# A nanobody against a Triparma radical SAM protein

The target is a radical SAM core domain-containing protein from Triparma, possibly a single domain of it.

Target sequence: MIYLATSPLPPGLIYHLGRSLYVSLTNTSVGLPLLLSRGPSFVMPESSNFSKLPDGYSPKPDQIVSAVNQLWTSDEFDDTGVTFAGAGDPLLELDTLISSANLLKSTNPSKSLTFRVNTNGLFLSPSSLASSLSSASITQVTVALNYATPSEYDSNMSPPEPTSFKTVCEFIEAFVEHDGIDKVTATCVDNGRVDVERVRSFAVDDLGVDEFKVRTYFG

Starting nanobody, numbered sequentially along the chain: QVQLVESGGGLVQAGGSLRLSCAASGYLGNIKGYGWYRQAPGKERELVAGIFAVSGLTYYADSVKGRFTISRDNAKNTVYLQMNSLKPEDTAVYYCAASEYKINSPDYWGQGTQVTVSS

However plausible they seem, all structures and binding effects here are computed, not measured.

## CDR2 and the target's Glu173 helix

With Phe52Tyr, the nanobody is predicted to grip the target far worse than the starting design, our initial reference. In the binder's CDR2, Phe52 rests against target Glu173 and Glu177. Tyrosine adds only a hydroxyl, yet the variant cannot be placed reliably, so the ring tip may lack room or a suitable partner.

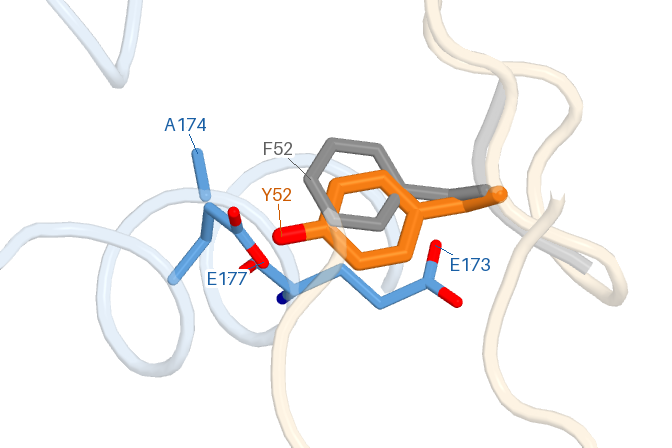
Phe52Tyr overlaid on the reference pose near Glu173, Ala174 and Glu177, with the old side chain gray, the new one orange and target residues blue. Throughout, dashed lines are the polar contacts of just the one model drawn; the description keeps to bonds found in a majority of the models.

With Leu57Ile, the binder likely falls far below the reference. Leu57, also in CDR2, leans on target Glu170. Isoleucine is just as hydrophobic but branches closer to the backbone, and with no dependable complex to inspect, poor shape is only a guess.

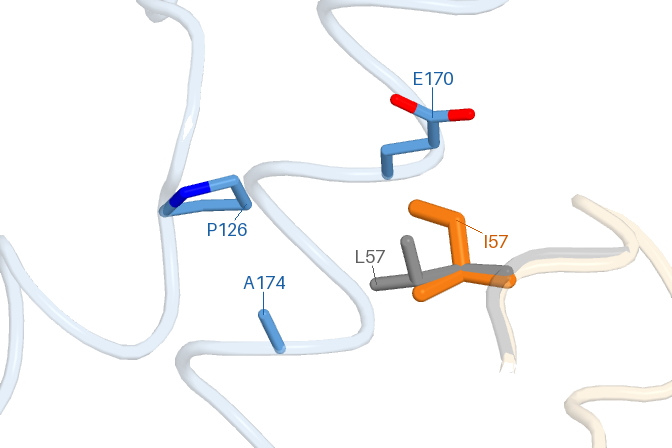
Leu57Ile overlaid on the reference pose, with target Pro126, Glu170 and Ala174.

The Phe52Tyr/Leu57Tyr variant should bind far less tightly than the reference. It puts phenolic rings where the binder meets target Glu170, Glu173 and Glu177, and its position is uncertain. Phe52Tyr is already damaging alone, so we learn little about Tyr57.

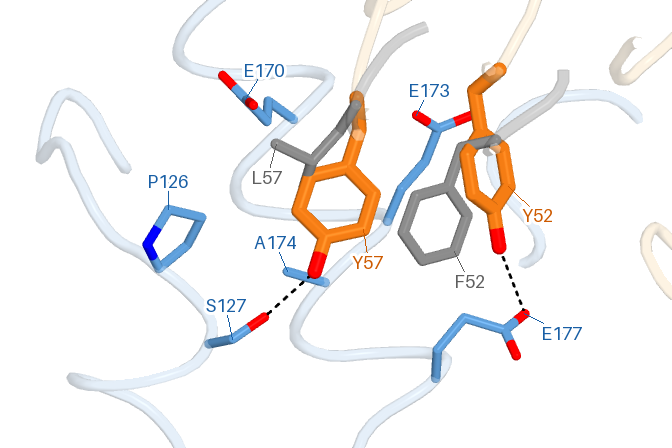
Phe52Tyr/Leu57Tyr with target Pro126, Ser127, Glu170, Glu173, Ala174 and Glu177.

Against the reference, Ser55Val/Tyr101Phe is predicted to make a much poorer binder. Ser55 in CDR2 nestles against target Cys169 and Glu170 and hydrogen-bonds to Glu173 through both side chain and backbone, while Tyr101 in CDR3 only grazes Glu177. Both replacements remove a hydroxyl, and no convincing complex emerges, but their effects cannot be separated.

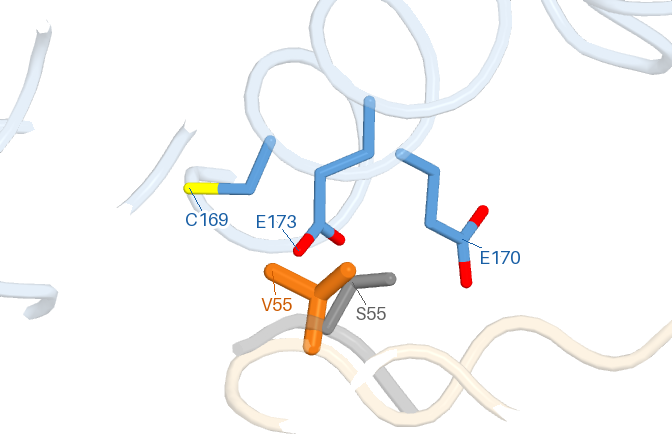
Ser55Val overlaid on the reference pose, with target Cys169, Glu170 and Glu173.

If Phe52Glu/Val54Ile is introduced, the prediction is a large impairment. Val54 in CDR2 fits among target Cys169, Phe202, Asp206 and Leu207, a mostly hydrophobic niche. Isoleucine could crowd it, and Glu52 would bring negative charge toward Glu173 and Glu177. Either might explain why the variant finds no settled position.

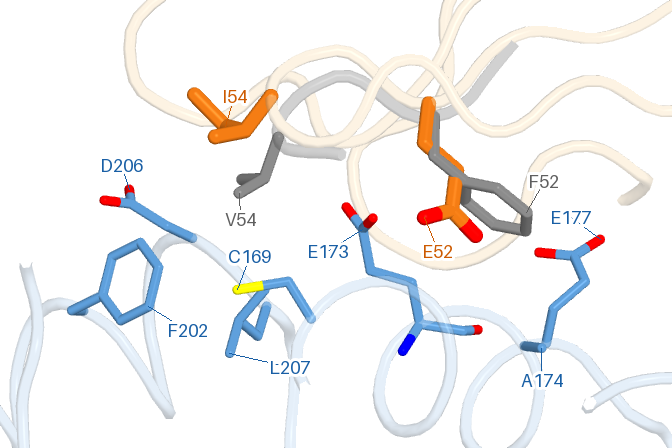
Phe52Glu/Val54Ile overlaid on the reference pose, with target Cys169, Glu173, Ala174, Glu177, Phe202, Asp206 and Leu207.

The Phe52Asp variant is expected to associate far less readily than the reference. This step tests an acid at position 52 alone, and again the docking is unreliable. Aspartate probably both loses the ring's contact surface and repels the target's glutamates.

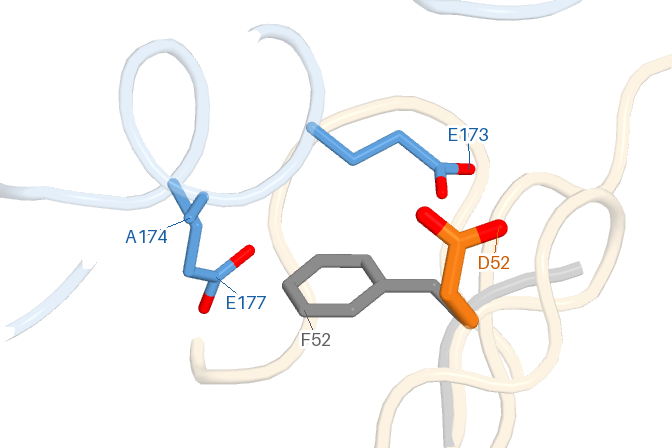
Phe52Asp overlaid on the reference pose, with target Glu173, Ala174 and Glu177.

With Ser55Ala, the modelled grip is far worse. Alanine simply removes the hydroxyl that bonds to target Glu173, so crowding is an unlikely reason for the lack of a credible pose. That hydrogen bond appears to matter, and its loss could also account for the Ser55Val/Tyr101Phe result.

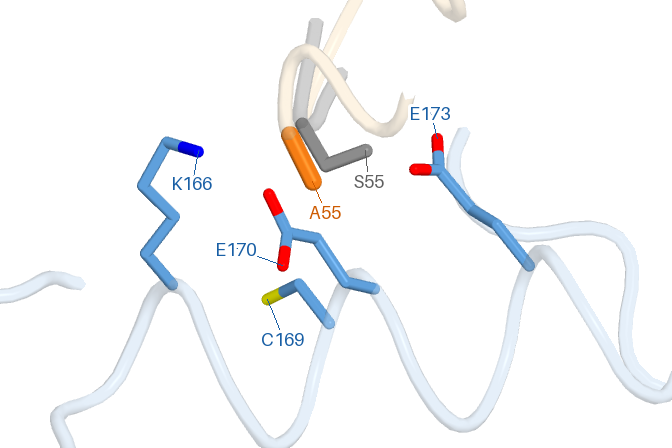
Ser55Ala with target Lys166, Cys169, Glu170 and Glu173.

With Ala53Ser, the binder likely ranks above the reference. This CDR2 residue only brushes target Glu173, before and after, so the contacts do not explain the gain. Ser53 is carried forward in the new reference.

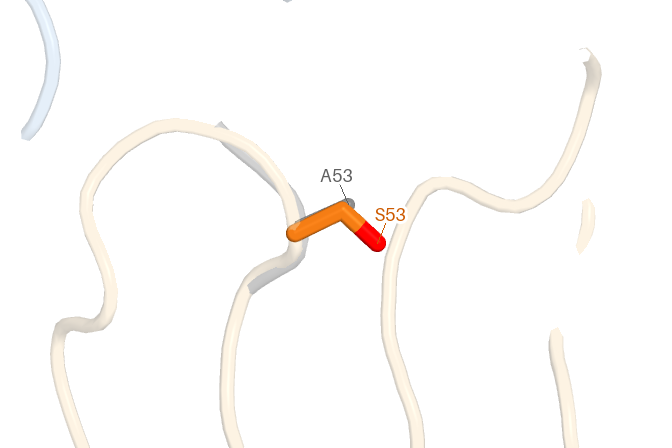
Ala53Ser, with no target residue near enough to be drawn.

## CDR2 and CDR3 around Glu177

The Phe52Arg/Asn104Arg variant should bind more tightly than the reference. Arg52 still lies against target Glu173, but now forms salt bridges with Glu173 and Glu177 and a hydrogen bond to the Leu207 backbone. In CDR3, Arg104 keeps the backbone hydrogen bond to Glu177 and rests against Asp179, to which the asparagine was hydrogen-bonded.

Elsewhere in the binder, Lys32 gains contact with target Asp205 and Gly208, and Leu57 shifts from Glu170 to Ala174. Positive charge plausibly suits this acidic surface, though neither arginine can be credited alone. Both join the reference.

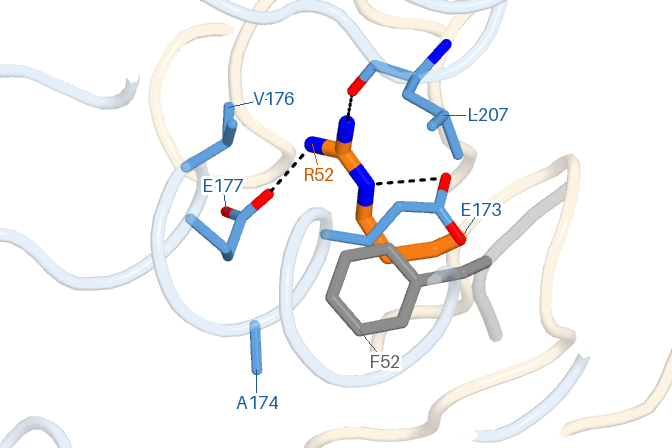
Phe52Arg with target Glu173, Ala174, Val176, Glu177 and Leu207.

Against this reference, Ile103Met is predicted to leave a far poorer binder. Ile103 in CDR3 presses against target Glu177 and hydrogen-bonds to it through the backbone. The methionine variant has no trustworthy pose, perhaps because a flexible, unbranched side chain supports that arrangement less well.

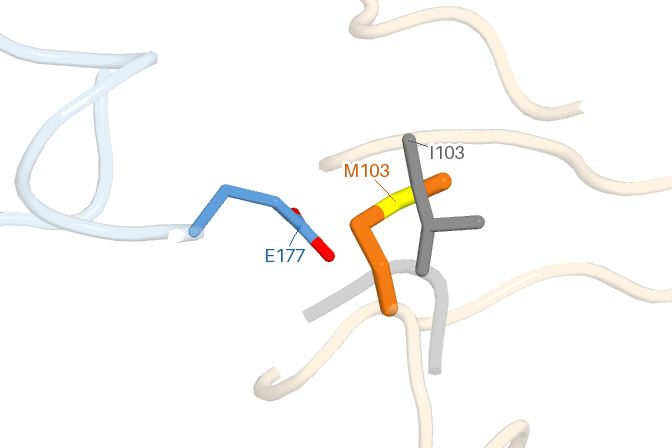
Ile103Met overlaid on the reference pose, with target Glu177.

If Lys102Asn is introduced, binding is expected to suffer badly. Lys102 in CDR3 lies along target Glu177, and in the starting design it also pairs with Asp179. Asparagine gives up both length and positive charge, and either loss might be why the complex becomes uncertain.

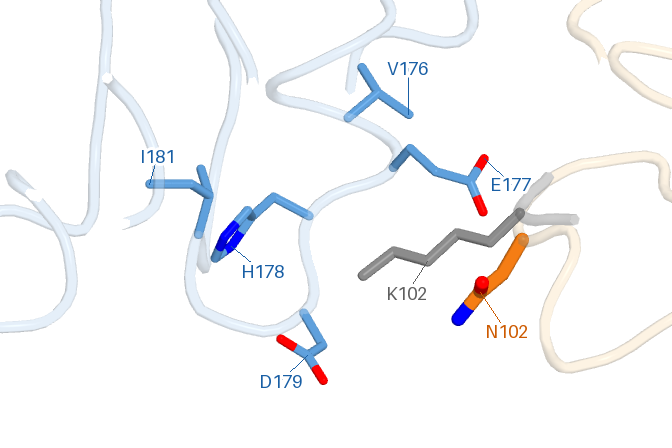
Lys102Asn overlaid on the reference pose, with target Val176, Glu177, His178, Asp179 and Ile181.

## CDR2 between Glu173 and Asp206

The Arg52Gln variant is predicted to associate about as readily as the reference. Glutamine stays against target Glu173 but loses the salt bridges and the bond to Leu207. Binder Val54 also loses its backbone bond to Glu173, while Ser55 gains contact with Cys169 and Leu57 with Glu170. The charge at position 52 thus seems dispensable here, possibly because its neighbours compensate. The reference keeps Arg52.

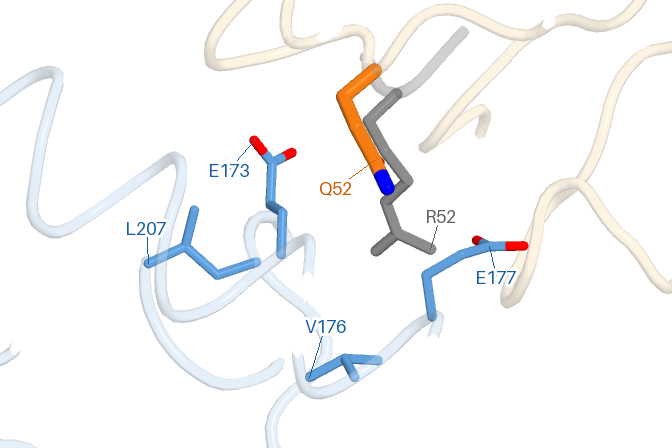
Arg52Gln with target Glu173, Val176, Glu177 and Leu207.

With Ser55Pro, the binder is expected to hold the target far worse. Ser55 now makes backbone hydrogen bonds to target Lys166 and Glu173, besides its side-chain bond to Glu173 and its contact with Glu170. Proline has neither a hydroxyl nor a backbone NH and constrains the loop, which may explain why no reliable complex forms.

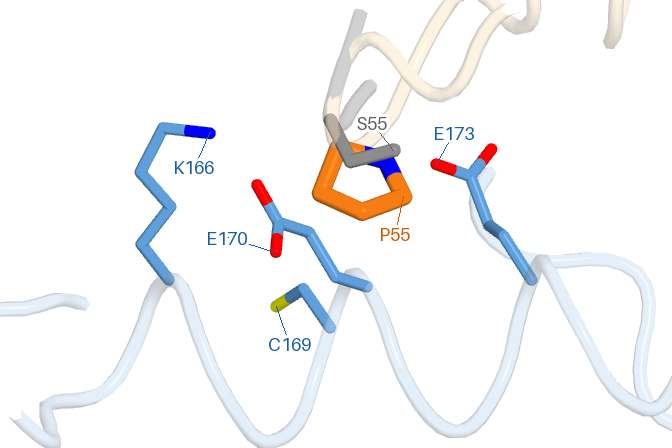
Ser55Pro overlaid on the reference pose, with target Lys166, Cys169, Glu170 and Glu173.

With Val54Thr, the binder likely drops far below the reference. Valine touches target Glu173, Phe202, Asp206 and Leu207, whereas threonine keeps only Asp206 and loses the backbone bond to Glu173. Binder Ser55 lets go of Lys166 and Glu170, and Lys32 of Gly208. Arg52 gains close contact with Glu177 and Lys102 a bond to the Val176 backbone, but these do not make up the loss. Since threonine is nearly valine's shape, the niche probably objects to its polarity.

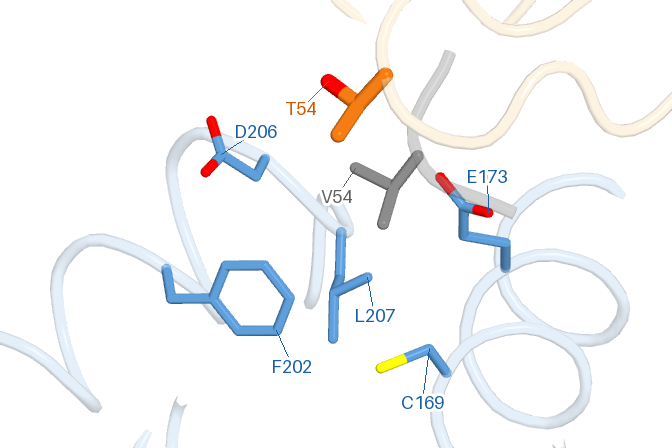
Val54Thr with target Cys169, Glu173, Phe202, Asp206 and Leu207.

The Arg52Gly variant should bind much less tightly than the reference. Glycine removes the side chain that reaches target Glu173, Glu177 and Leu207, and the model cannot place the binder with any assurance. Given that glutamine is tolerated, lost contact with Glu173 or a looser loop is a likelier cause than lost charge.

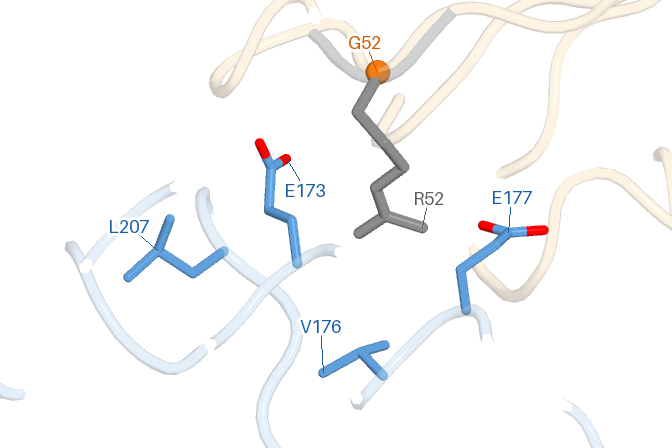
Arg52Gly overlaid on the reference pose, with target Glu173, Val176, Glu177 and Leu207.

Against the reference, Ser53Lys is predicted to give a far better binder. Where serine only skims target Glu173, lysine reaches Asp206 and forms a salt bridge, and binder Val54 regains contact with Cys169. A long, positive side chain appears to engage an acid that the shorter residues miss. Lys53 enters the reference.

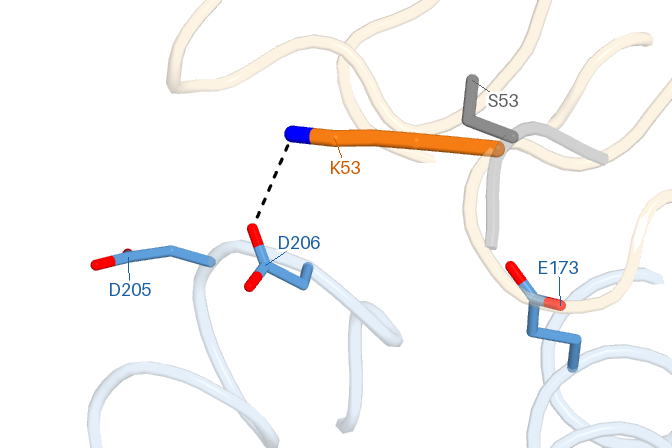
Ser53Lys with target Glu173, Asp205 and Asp206.

If Lys53Asn is introduced, the computed result is weaker binding. The salt bridge to target Asp206 disappears, leaving only a glancing contact with Glu173. This supports the idea that lysine's benefit needs its reach and charge, and that polarity alone does not supply it.

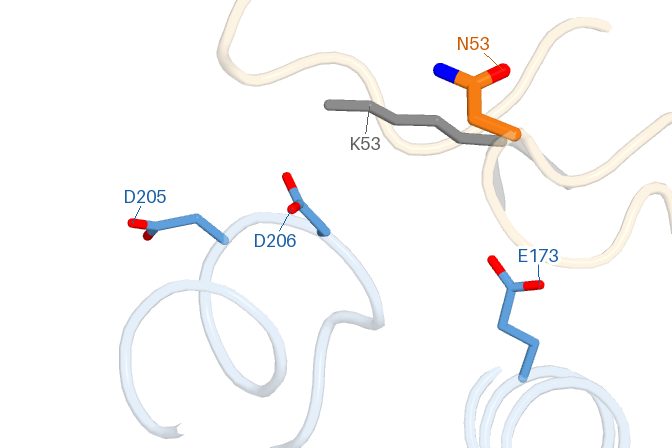
Lys53Asn with target Glu173, Asp205 and Asp206.

## CDR1 beside Asp205

The Lys32Arg variant is expected to associate less readily than the reference. In CDR1, Lys32 hydrogen-bonds to the target's Asp205 backbone and lies against Asp205, Asp206 and Gly208. Arginine keeps that bond and adds another to the Val204 backbone, but stays in close contact only with Gly208.

Although binder Ser55 gains contact with Cys169, Lys53 loses its salt bridge to Asp206, and Val54 loses both its Cys169 contact and its backbone bond to Glu173. The bulkier group seems to unsettle CDR2, so Lys32 stays.

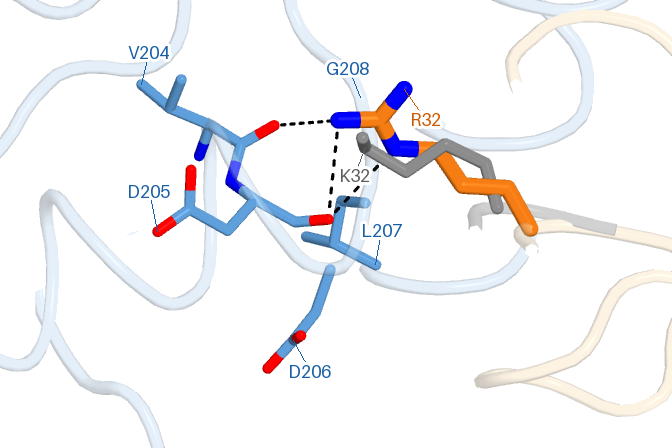
Lys32Arg with target Val204, Asp205, Asp206, Leu207 and Gly208.

## What the target asks of a binder

The best design carries Phe52Arg/Ala53Lys/Asn104Arg. It has a confidently modelled interface and is predicted to bind far better than the starting nanobody.

Final sequence: QVQLVESGGGLVQAGGSLRLSCAASGYLGNIKGYGWYRQAPGKERELVAGIRKVSGLTYYADSVKGRFTISRDNAKNTVYLQMNSLKPEDTAVYYCAASEYKIRSPDYWGQGTQVTVSS

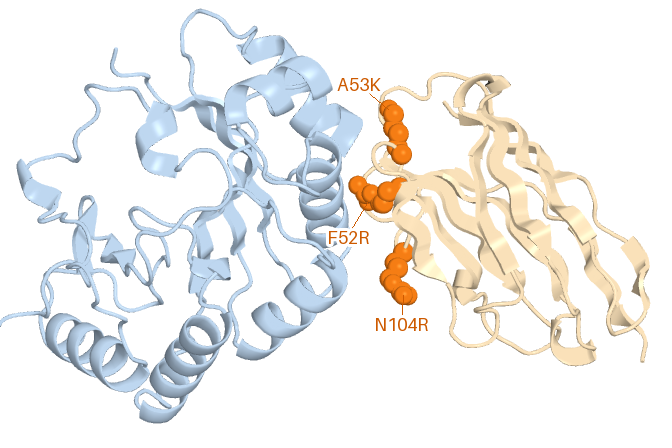
The whole final complex, with the target pale blue, the binder pale orange and side chains that differ from the start as orange spheres.

The predictions favor a binder that meets this acidic, largely helical surface with well-placed positive side chains. Lys53 reaching target Asp206 is the clearest case. Lysine is also preferred to arginine at binder position 32, beside Asp205, and to asparagine at 102, beside Glu177 and Asp179. Arg104 rests against Asp179, though its own contribution is untested. At position 52, arginine and glutamine serve about equally, both lying along Glu173.

Between these charges, the models favor a precise fit: nonpolar Val54 against target Cys169, Phe202 and Leu207, and Ser55 with its hydroxyl and backbone bonded to Glu173. They also favor keeping Leu57 against Ala174 and Ile103 against Glu177, which the CDR3 backbone holds by hydrogen bonds.

The predictions argue against acids, glycine or tyrosine at binder position 52, a polar residue at 54, and any loss of the hydroxyl at 55. Even replacements that look conservative, such as Leu57Ile and Ile103Met, are expected to be costly on this surface.